Substitutions in a minibinder against a terminase small subunit

The target is the terminase small subunit from Hyphomicrobiales.

Target sequence: MHGTVSLTRAAELLTEAGDPVTRSTLSRYVKQHGDALAPSTVGRETVVDYEDLAAHRAENIRLAAKPAPTQKADSSRSEEAAGNLRAQRRLRELELGEREGHLTLRREVEEAAVVAVSSLRNAFSLAVADTSEAIAATVGVEARLIRPHLRAFERKGLEAFIRNLIDHGLLTEAEAAAAE

Starting binder sequence: MTRKEKLTDAFIILGLIAFQFAAQFMDDPDAEIDFKISVVENEDGSVTLTQKNTATKSDGTEETQTVEVTVN

The predicted pose of the binder on its target:
């Protein structure tokens, strides 16, 4: 559980989660985005909601990757003359590559989600079956009396995860059903 | 490993983390559990998956866990 954490702890957690960042970088970041992150002070430490910080960084990093409006200045005199036609071709090629890259990523994400769901469902289905039999044998009851409780446990986490993939457009109902 | 294979591993890890998070609240049948995943392509071509796991317990308090995985 993370919740409200210090900047030092937040840097550790973000780095462990795959977003390498130092405390000093986070301090500047939180200062720049204080209206969205609502940092507060506990004792001598600045604290922030880790969830809000991580979500904000994901959105902010994405926005920073977008082309800046200053590319309009690139239609300057230096692109004129014999080089203008080549520059127009390069811009077209970059635009096509970017669009193809988005389609490729979306396809990759969907395919990865299908394989991951299939793998998780198979692993947990086998685990429920094996554990139901093991418990039943140990306590001297029929496995059919144990299995519904282990299915309820599985549903609490795994099926909720899959439902949220569907709800957020990372997986379709058909793909989730086929992954079984 | 290909990027698709790395993404598959990342989704499996996130799924296991979501399961572990939800399991913490097994004894609170009224708890509401939510998982949100966003996918962002970074400027350098890497892809970051961010998962926010939220439990609203029966007494109304919230517990939140955020996990981020970046794939190159």
């Amino acid at each position: 559980m993370h919740g409200t954490v210090s900047l030092t702890r937040a840097a550790e957690l973000l780095t462990e989660a795959g977003d390498p960042v130092t405390r000093s970088t986070l301090s500047r970041y939180v200062k720049q985005h204080g209206d969205a992150l609502a940092p507060s002070t506990v004792g001598r430490e600045t604290v922030v909601d880790y969830e809000d910080l991580a979500a904000h960084r994901a959105e902010n990093i994405r926005l920073a990757a977008k082309p800046a409006p200053t590319q309009k200045a690139d239609s300057s005199r230096s692109e004129e003359a014999a080089g203008n036609l080549r520059a127009q071709r390069r811009l077209r090629e970059l635009e096509l590559g970017e669009r193809e890259g988005h389609l490729t990523l979306r396809r990759e994400v969907e395919e990865a989600a299908v394989v991951a769901v299939s793998s998780l469902r198979n692993a947990f289905s086998l685990a429920v079956a094996d554990t139901s039999e093991a418990i039943a044998a140990t306590v001297g009851v029929e496995a059919r009396l144990i299995r519904p409780h282990l299915r309820a446990f599985e549903r609490k986490g795994l099926e909720a995860f899959i439902r949220n993939l569907i709800d957020h457009g990372l997986l379709t109902e058909a793909e989730a059903a086929a992954a079984e | 490993m290909t990027r698709k294979e790395k993404l598959t591993d990342a989704f499996i890890i996130l799924g296991l983390i979501a399961f572990q998070f939800a399991a913490q609240f097994m004894d609170d049948p009224d708890a509401e559990i939510d998982f949100k995943i966003s996918v962002v392509e970074n400027e350098d071509g890497s892809v970051t998956l961010t998962q926010k796991n939220t439990a609203t317990k029966s007494d109304g308090t919230e517990e939140t866990q955020t996990v981020e995985v970046t794939v190159n």

Every structure and binding outcome here comes from prediction, and none has been measured.

Problem: The starting design is the current lead. What happens when its glutamate 68, in the third strand, is changed to arginine?

Solution: The candidate is predicted to bind about as well, so the lead stays. The binder settles in a different position, but neither side chain keeps a stable contact with the target, which probably explains why reversing the charge matters little.

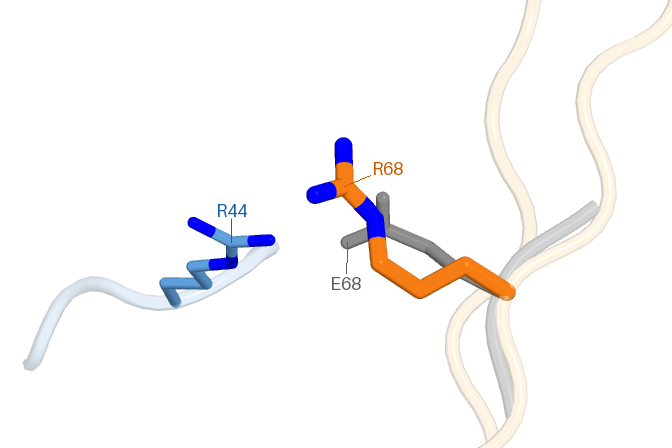
Binder glutamate 68 to arginine with target Arg44, the old binder laid onto the new pose; in the close-ups, old side chains are gray, new ones orange and target residues blue. Here and below, any dashes link polar atoms that lie close in one sampled model; the description keeps to bonds found in a majority of the models.

Problem: What does isoleucine 12 to valine do in the binder's helix?

Solution: This candidate is predicted to bind more weakly and is dropped. Ile12 rests against target Ala116, whereas the valine version cannot be placed reliably on the target. Valine is one carbon shorter and may reach less well toward so small a partner.

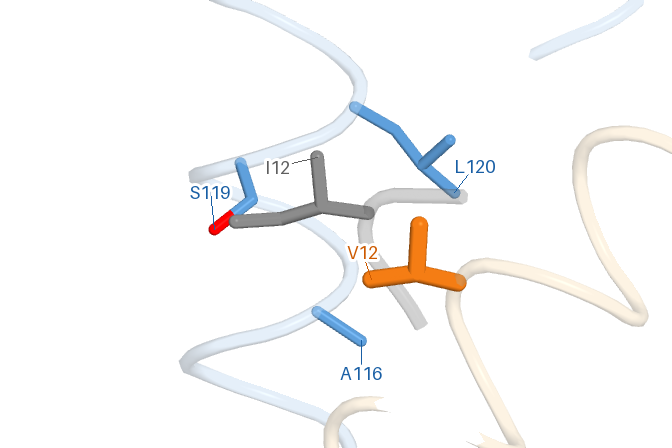
Binder isoleucine 12 to valine, with target Ala116, Ser119 and Leu120.

Problem: Earlier in the binder's helix, leucine 7 is changed to tyrosine. How does the candidate fare?

Solution: It is predicted to bind much more weakly, and the lead stands. Leu7 lies against target Glu108, whose side chain has a nonpolar stem. A large, rigid ring may fit there poorly, although the modelled complex is too uncertain to show tyrosine's contacts.

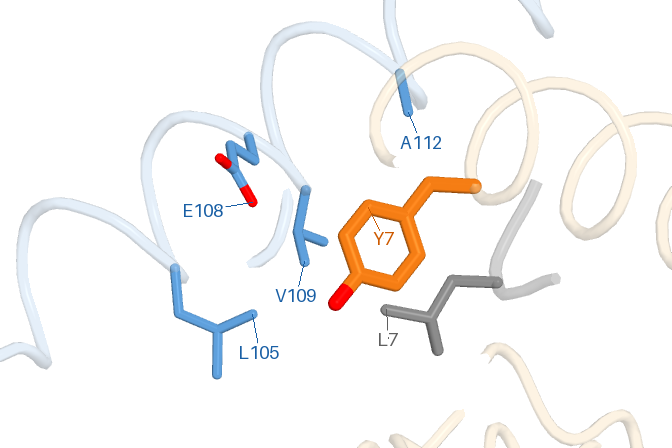
Binder leucine 7 to tyrosine, with target Leu105, Glu108, Val109 and Ala112.

Problem: What follows from isoleucine 37 to threonine in the binder's first strand?

Solution: The candidate is predicted to bind much more tightly and becomes the current lead. Ile37 made nonpolar contacts with target Phe161, Leu165 and Leu170. Thr37 gives up Phe161 but keeps both leucines, and it hydrogen bonds to target Asn164, including through the backbone. Elsewhere, binder Lys4 gains target Ala112 and binder Phe11 gains target Leu170. Threonine's short branch carries both a methyl and a hydroxyl, which likely suits a spot where leucines border a polar amide.

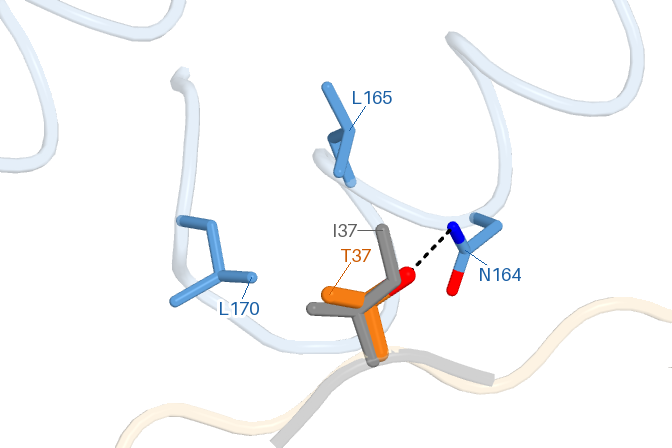
Binder isoleucine 37 to threonine with target Asn164, Leu165 and Leu170, the old binder laid onto the new pose.

Problem: With Thr37 in place, what is the effect of proline 29 to arginine in a binder loop?

Solution: Predicted binding is essentially unchanged, and the substitution is not kept. Both residues only graze target Lys156. Binder Ser38 now touches target Asn60 and binder Val39 forms a backbone hydrogen bond with it, but these additions bring no evident benefit.

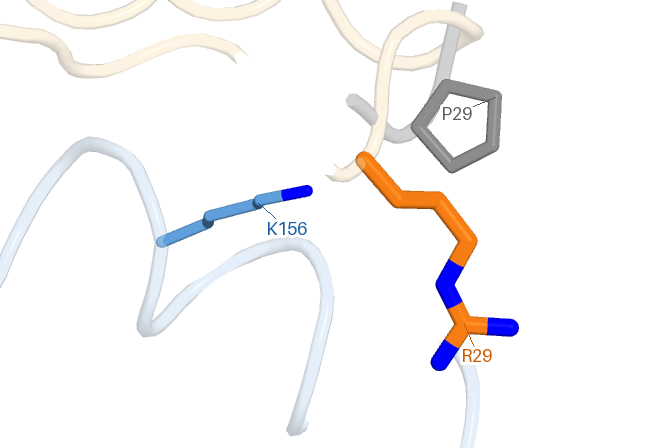
Binder proline 29 to arginine, with target Lys156.

Problem: How does the current lead respond to phenylalanine 19 to tyrosine in its helix?

Solution: The candidate is predicted to bind far more weakly and is set aside. Both rings meet target Phe124, Phe153, Glu154 and Gly157, so the local contacts do not explain the drop. Farther away, binder Phe11 loses target Leu170. Possibly the added hydroxyl is costly to bury in a largely nonpolar patch.

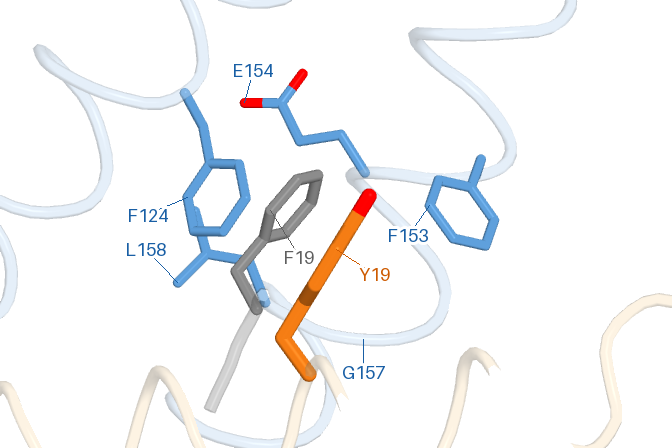
Binder phenylalanine 19 to tyrosine, with target Phe124, Phe153, Glu154, Gly157 and Leu158.

Problem: A candidate combines alanine 22 to glycine in the binder's helix with phenylalanine 35 to tyrosine in its first strand. What results?

Solution: The pair is predicted to bind much more weakly, so neither substitution stays. Ala22 brushed target Gly157, and glycine has no lasting contact. Phe35 lay against target Ala160, Phe161 and Asn164; Tyr35 loses Phe161 while adding a backbone hydrogen bond to Asn164. Binder Phe11 also loses target Leu170. Glycine may loosen the helix, or tyrosine may sit less well, and the two effects cannot be separated.

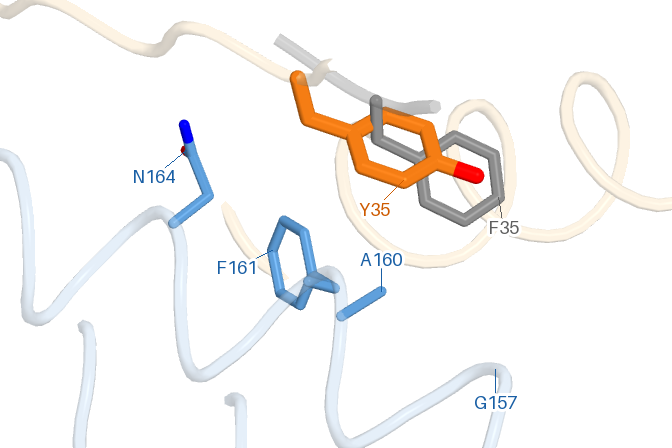
Binder phenylalanine 35 to tyrosine, with target Gly157, Ala160, Phe161 and Asn164.

Problem: What happens with arginine 3 to histidine, at the start of the binder's helix?

Solution: Much weaker binding is predicted, and the lead keeps Arg3. That arginine forms a salt bridge with target Glu108, while the histidine candidate has no dependable modelled position. Histidine is shorter and mostly uncharged at neutral pH, so it probably cannot maintain the pairing.

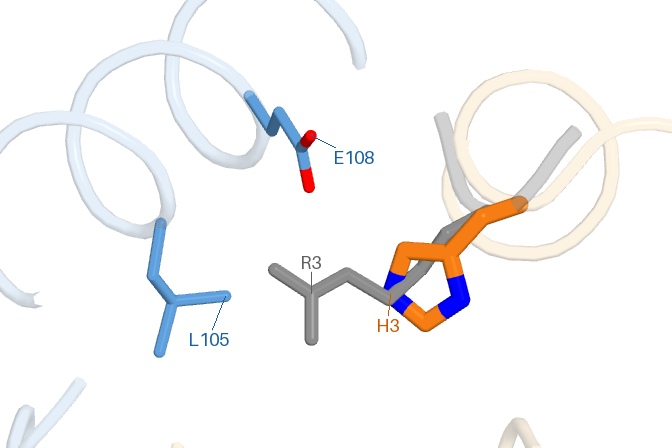
Binder arginine 3 to histidine with target Leu105 and Glu108, the variant laid onto the earlier design's pose.

Problem: What about arginine 3 to lysine, together with glutamate 63 to isoleucine in the binder's third strand?

Solution: This candidate is predicted to bind far more weakly and is discarded. Its placement is too uncertain to say whether the salt bridge to target Glu108 survives. Lysine keeps the charge but lacks arginine's reach and broad hydrogen-bonding tip, which may matter. Glu63 had no consistent target contact, yet replacing it could affect the binder's own fold, so lysine alone cannot be blamed.

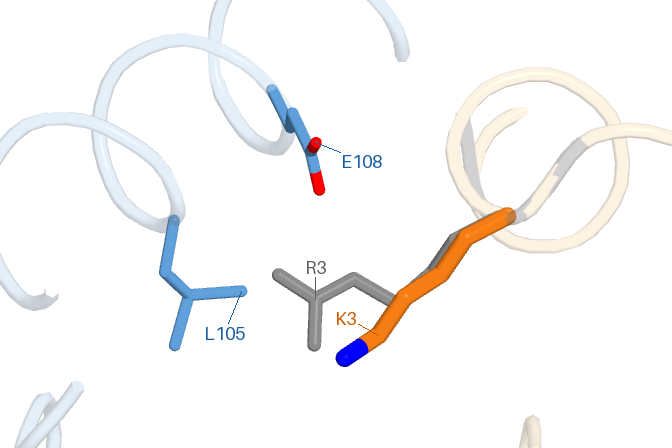
Binder arginine 3 to lysine with target Leu105 and Glu108, the variant laid onto the earlier design's pose.

Problem: Leucine 7 to serine in the binder's helix is paired with phenylalanine 35 to tyrosine in its first strand. How do they fare?

Solution: Together they are predicted to bind much more weakly, and the lead is unchanged. Leu7 leaned on target Glu108, but the small, polar serine only skims target Ala112. Tyr35 this time keeps target Ala160, Phe161 and Asn164, while binder Phe11 loses target Leu170. Position 7 may need a medium-sized nonpolar side chain, which would also fit the earlier tyrosine result there, but Tyr35 could share the responsibility.

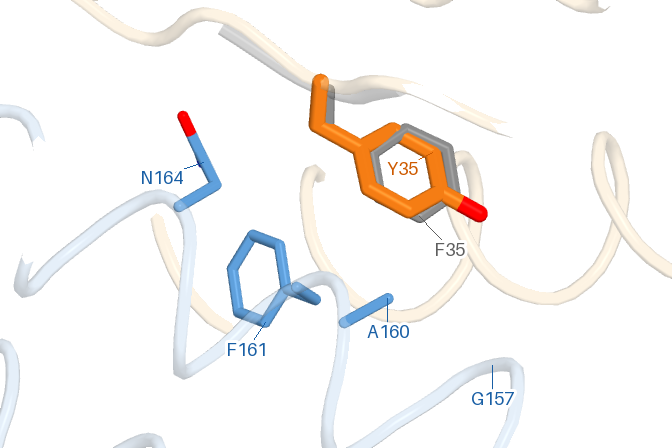
Binder phenylalanine 35 to tyrosine with target Gly157, Ala160, Phe161 and Asn164, the old binder laid onto the new pose.

Problem: What do valine 40 to leucine and glutamate 41 to proline do in the binder's first strand?

Solution: The candidate is predicted to bind on a par with the current lead and does not replace it. Position 40 holds no regular target contact with either residue. Pro41 touches target Leu105 as Glu41 did, suggesting that this contact needs no charge.

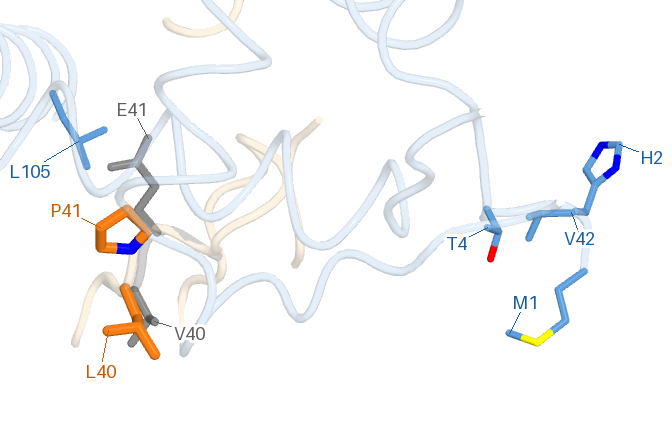
Binder valine 40 to leucine and glutamate 41 to proline, with target Met1, His2, Thr4, Val42 and Leu105.

Problem: The binder's helix receives leucine 16 to glutamate and alanine 22 to methionine. What is the outcome?

Solution: This candidate is predicted to bind more tightly and takes over as the current lead, carrying both substitutions forward. Leu16 sat against target Leu120 and Phe124, which Glu16 only brushes. Where Ala22 grazed target Gly157, Met22 lies across both Gly157 and Phe153. Binder Ile12 gains target Ser119, binder Phe19 trades target Phe153 for Leu158, and binder Leu14 and Ala18 ease away from target Phe161. A long, flexible methionine plausibly covers the surface left open by the target's glycine, but neither substitution is tested alone, so the credit stays with the pair.

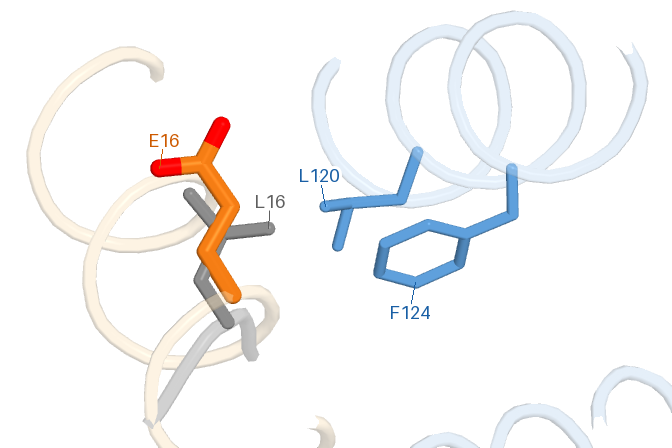
Binder leucine 16 to glutamate, with target Leu120 and Phe124.

Problem: What happens when this lead takes phenylalanine 19 to leucine in the helix and threonine 37 to glutamine in the first strand?

Solution: The prediction is for much weaker binding, so both are rejected. Leu19 keeps target Phe124, Gly157 and Leu158 but loses Glu154. Gln37 touches target Asn164 and Leu165, without threonine's hydrogen bonds or its contact with Leu170. The binder repositions: its Phe35 gains a backbone hydrogen bond to target Asn164, while its Leu7 loses target Val109 and its Phe11 loses target Ala116. Leucine may fill too little space, or glutamine may be too long for threonine's niche.

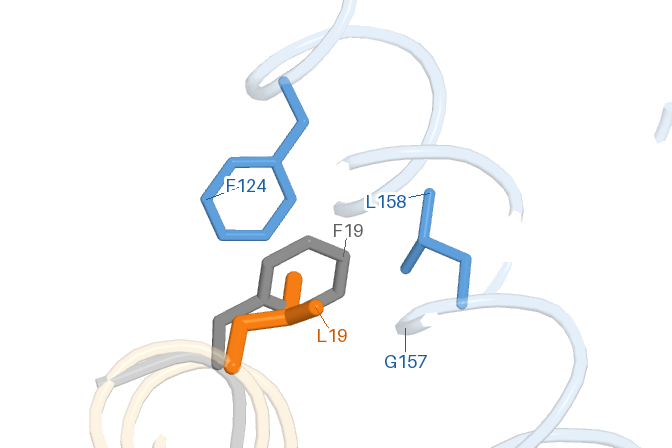
Binder phenylalanine 19 to leucine with target Phe124, Gly157 and Leu158, the old binder laid onto the new pose.

Problem: How does leucine 14 to phenylalanine in the binder's helix compare with the current lead?

Solution: It is predicted to bind about equally well and is not adopted. Leu14 only just reaches target Phe161, and Phe14 makes fuller contact. Aromatic rings often pair favorably, but this pairing apparently adds little.

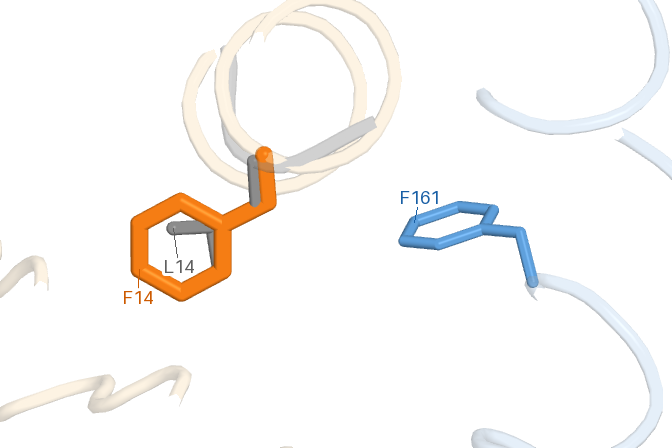
Binder leucine 14 to phenylalanine with target Phe161, the old binder laid onto the new pose.

Problem: What does methionine 26 to glutamate do in the loop after the binder's helix?

Solution: Predicted binding holds about level, and the lead remains. Met26 touches target Phe153, while Glu26 makes no persistent contact, and binder Leu14 regains target Phe161. The loop contact may be dispensable because binder Met22 and Ala23 also cover Phe153.

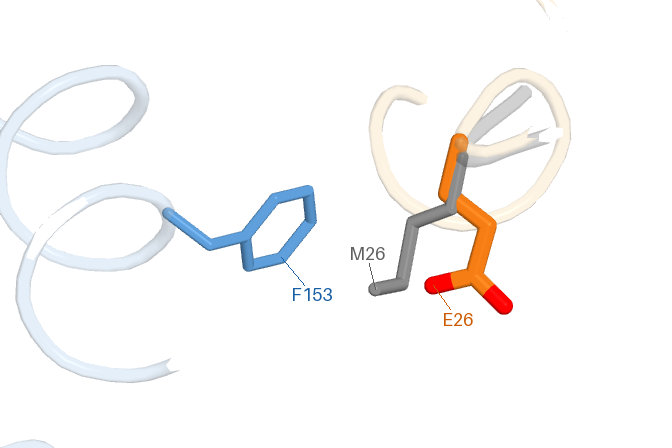
Binder methionine 26 to glutamate, with target Phe153.

Problem: What is the effect of glutamine 51 to tryptophan in the binder's second strand?

Solution: The candidate is predicted to bind much more weakly and is not kept. Gln51 lightly touches target Phe161 and Asn164, whereas Trp51 presses against both and against Leu165. The binder moves, and its Thr37 gains a backbone hydrogen bond to target His168. However, binder Lys4, Ala23 and Lys36 lose their close fit against target Ala112, Phe153 and His168, respectively. The bulky ring seems to win local contact by unsettling the wider interface.

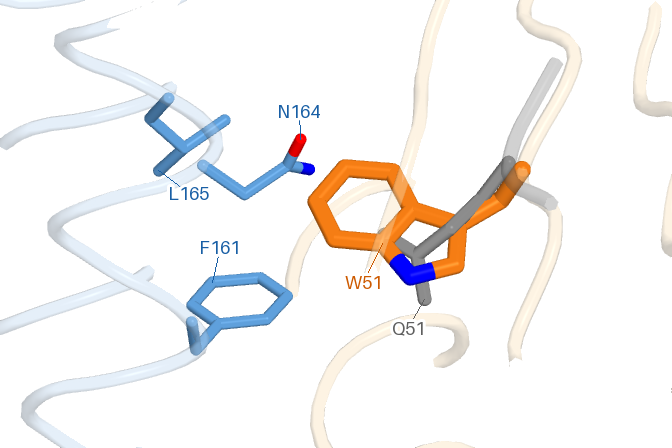
Binder glutamine 51 to tryptophan, with target Phe161, Asn164 and Leu165.

The best design overall carries isoleucine 37 to threonine, leucine 16 to glutamate and alanine 22 to methionine. It is predicted to bind much more tightly than the starting design, with a confidently modelled interface.

Final binder sequence: MTRKEKLTDAFIILGEIAFQFMAQFMDDPDAEIDFKTSVVENEDGSVTLTQKNTATKSDGTEETQTVEVTVN

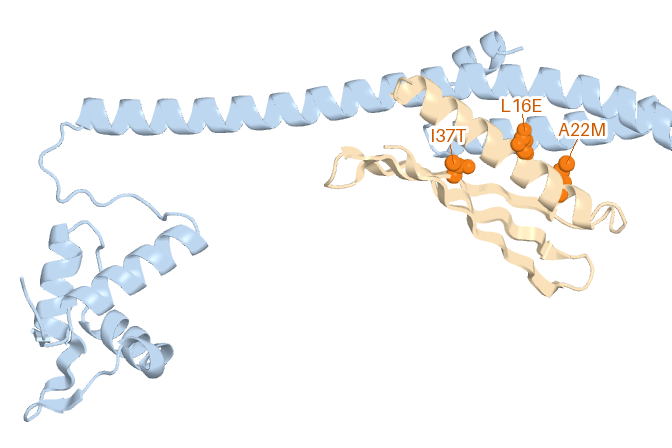
The whole final complex, with the target pale blue, the binder pale orange and the side chains that differ from the start as orange spheres.

Against this target, the predictions favor a binder helix with Arg3 and Lys4 forming salt bridges to target Glu108 and Glu111. Binder Leu7, Thr8, Phe11 and Ile12 then supply closely fitted, mostly nonpolar surface along the target helix from Glu108 to Ser119. Farther on, they favor binder Phe19 against target Phe124, Gly157 and Leu158, and binder Met22 over target Phe153 and Gly157, the latter supported only in combination with Glu16.

In the binder's first strand, the clearest preference is for a short hydroxyl-bearing threonine at 37, bonding to target Asn164 while touching Leu165 and Leu170. Binder Phe35 and Val39 flank it with nonpolar contacts. Binder positions 14, 26, 29, 40, 41 and 68 tolerate the substitutions tried. The predictions argue against histidine at 3, tyrosine at 7 or 19, valine at 12 and tryptophan at 51, and more tentatively against tyrosine at 35, which appears only alongside other substitutions.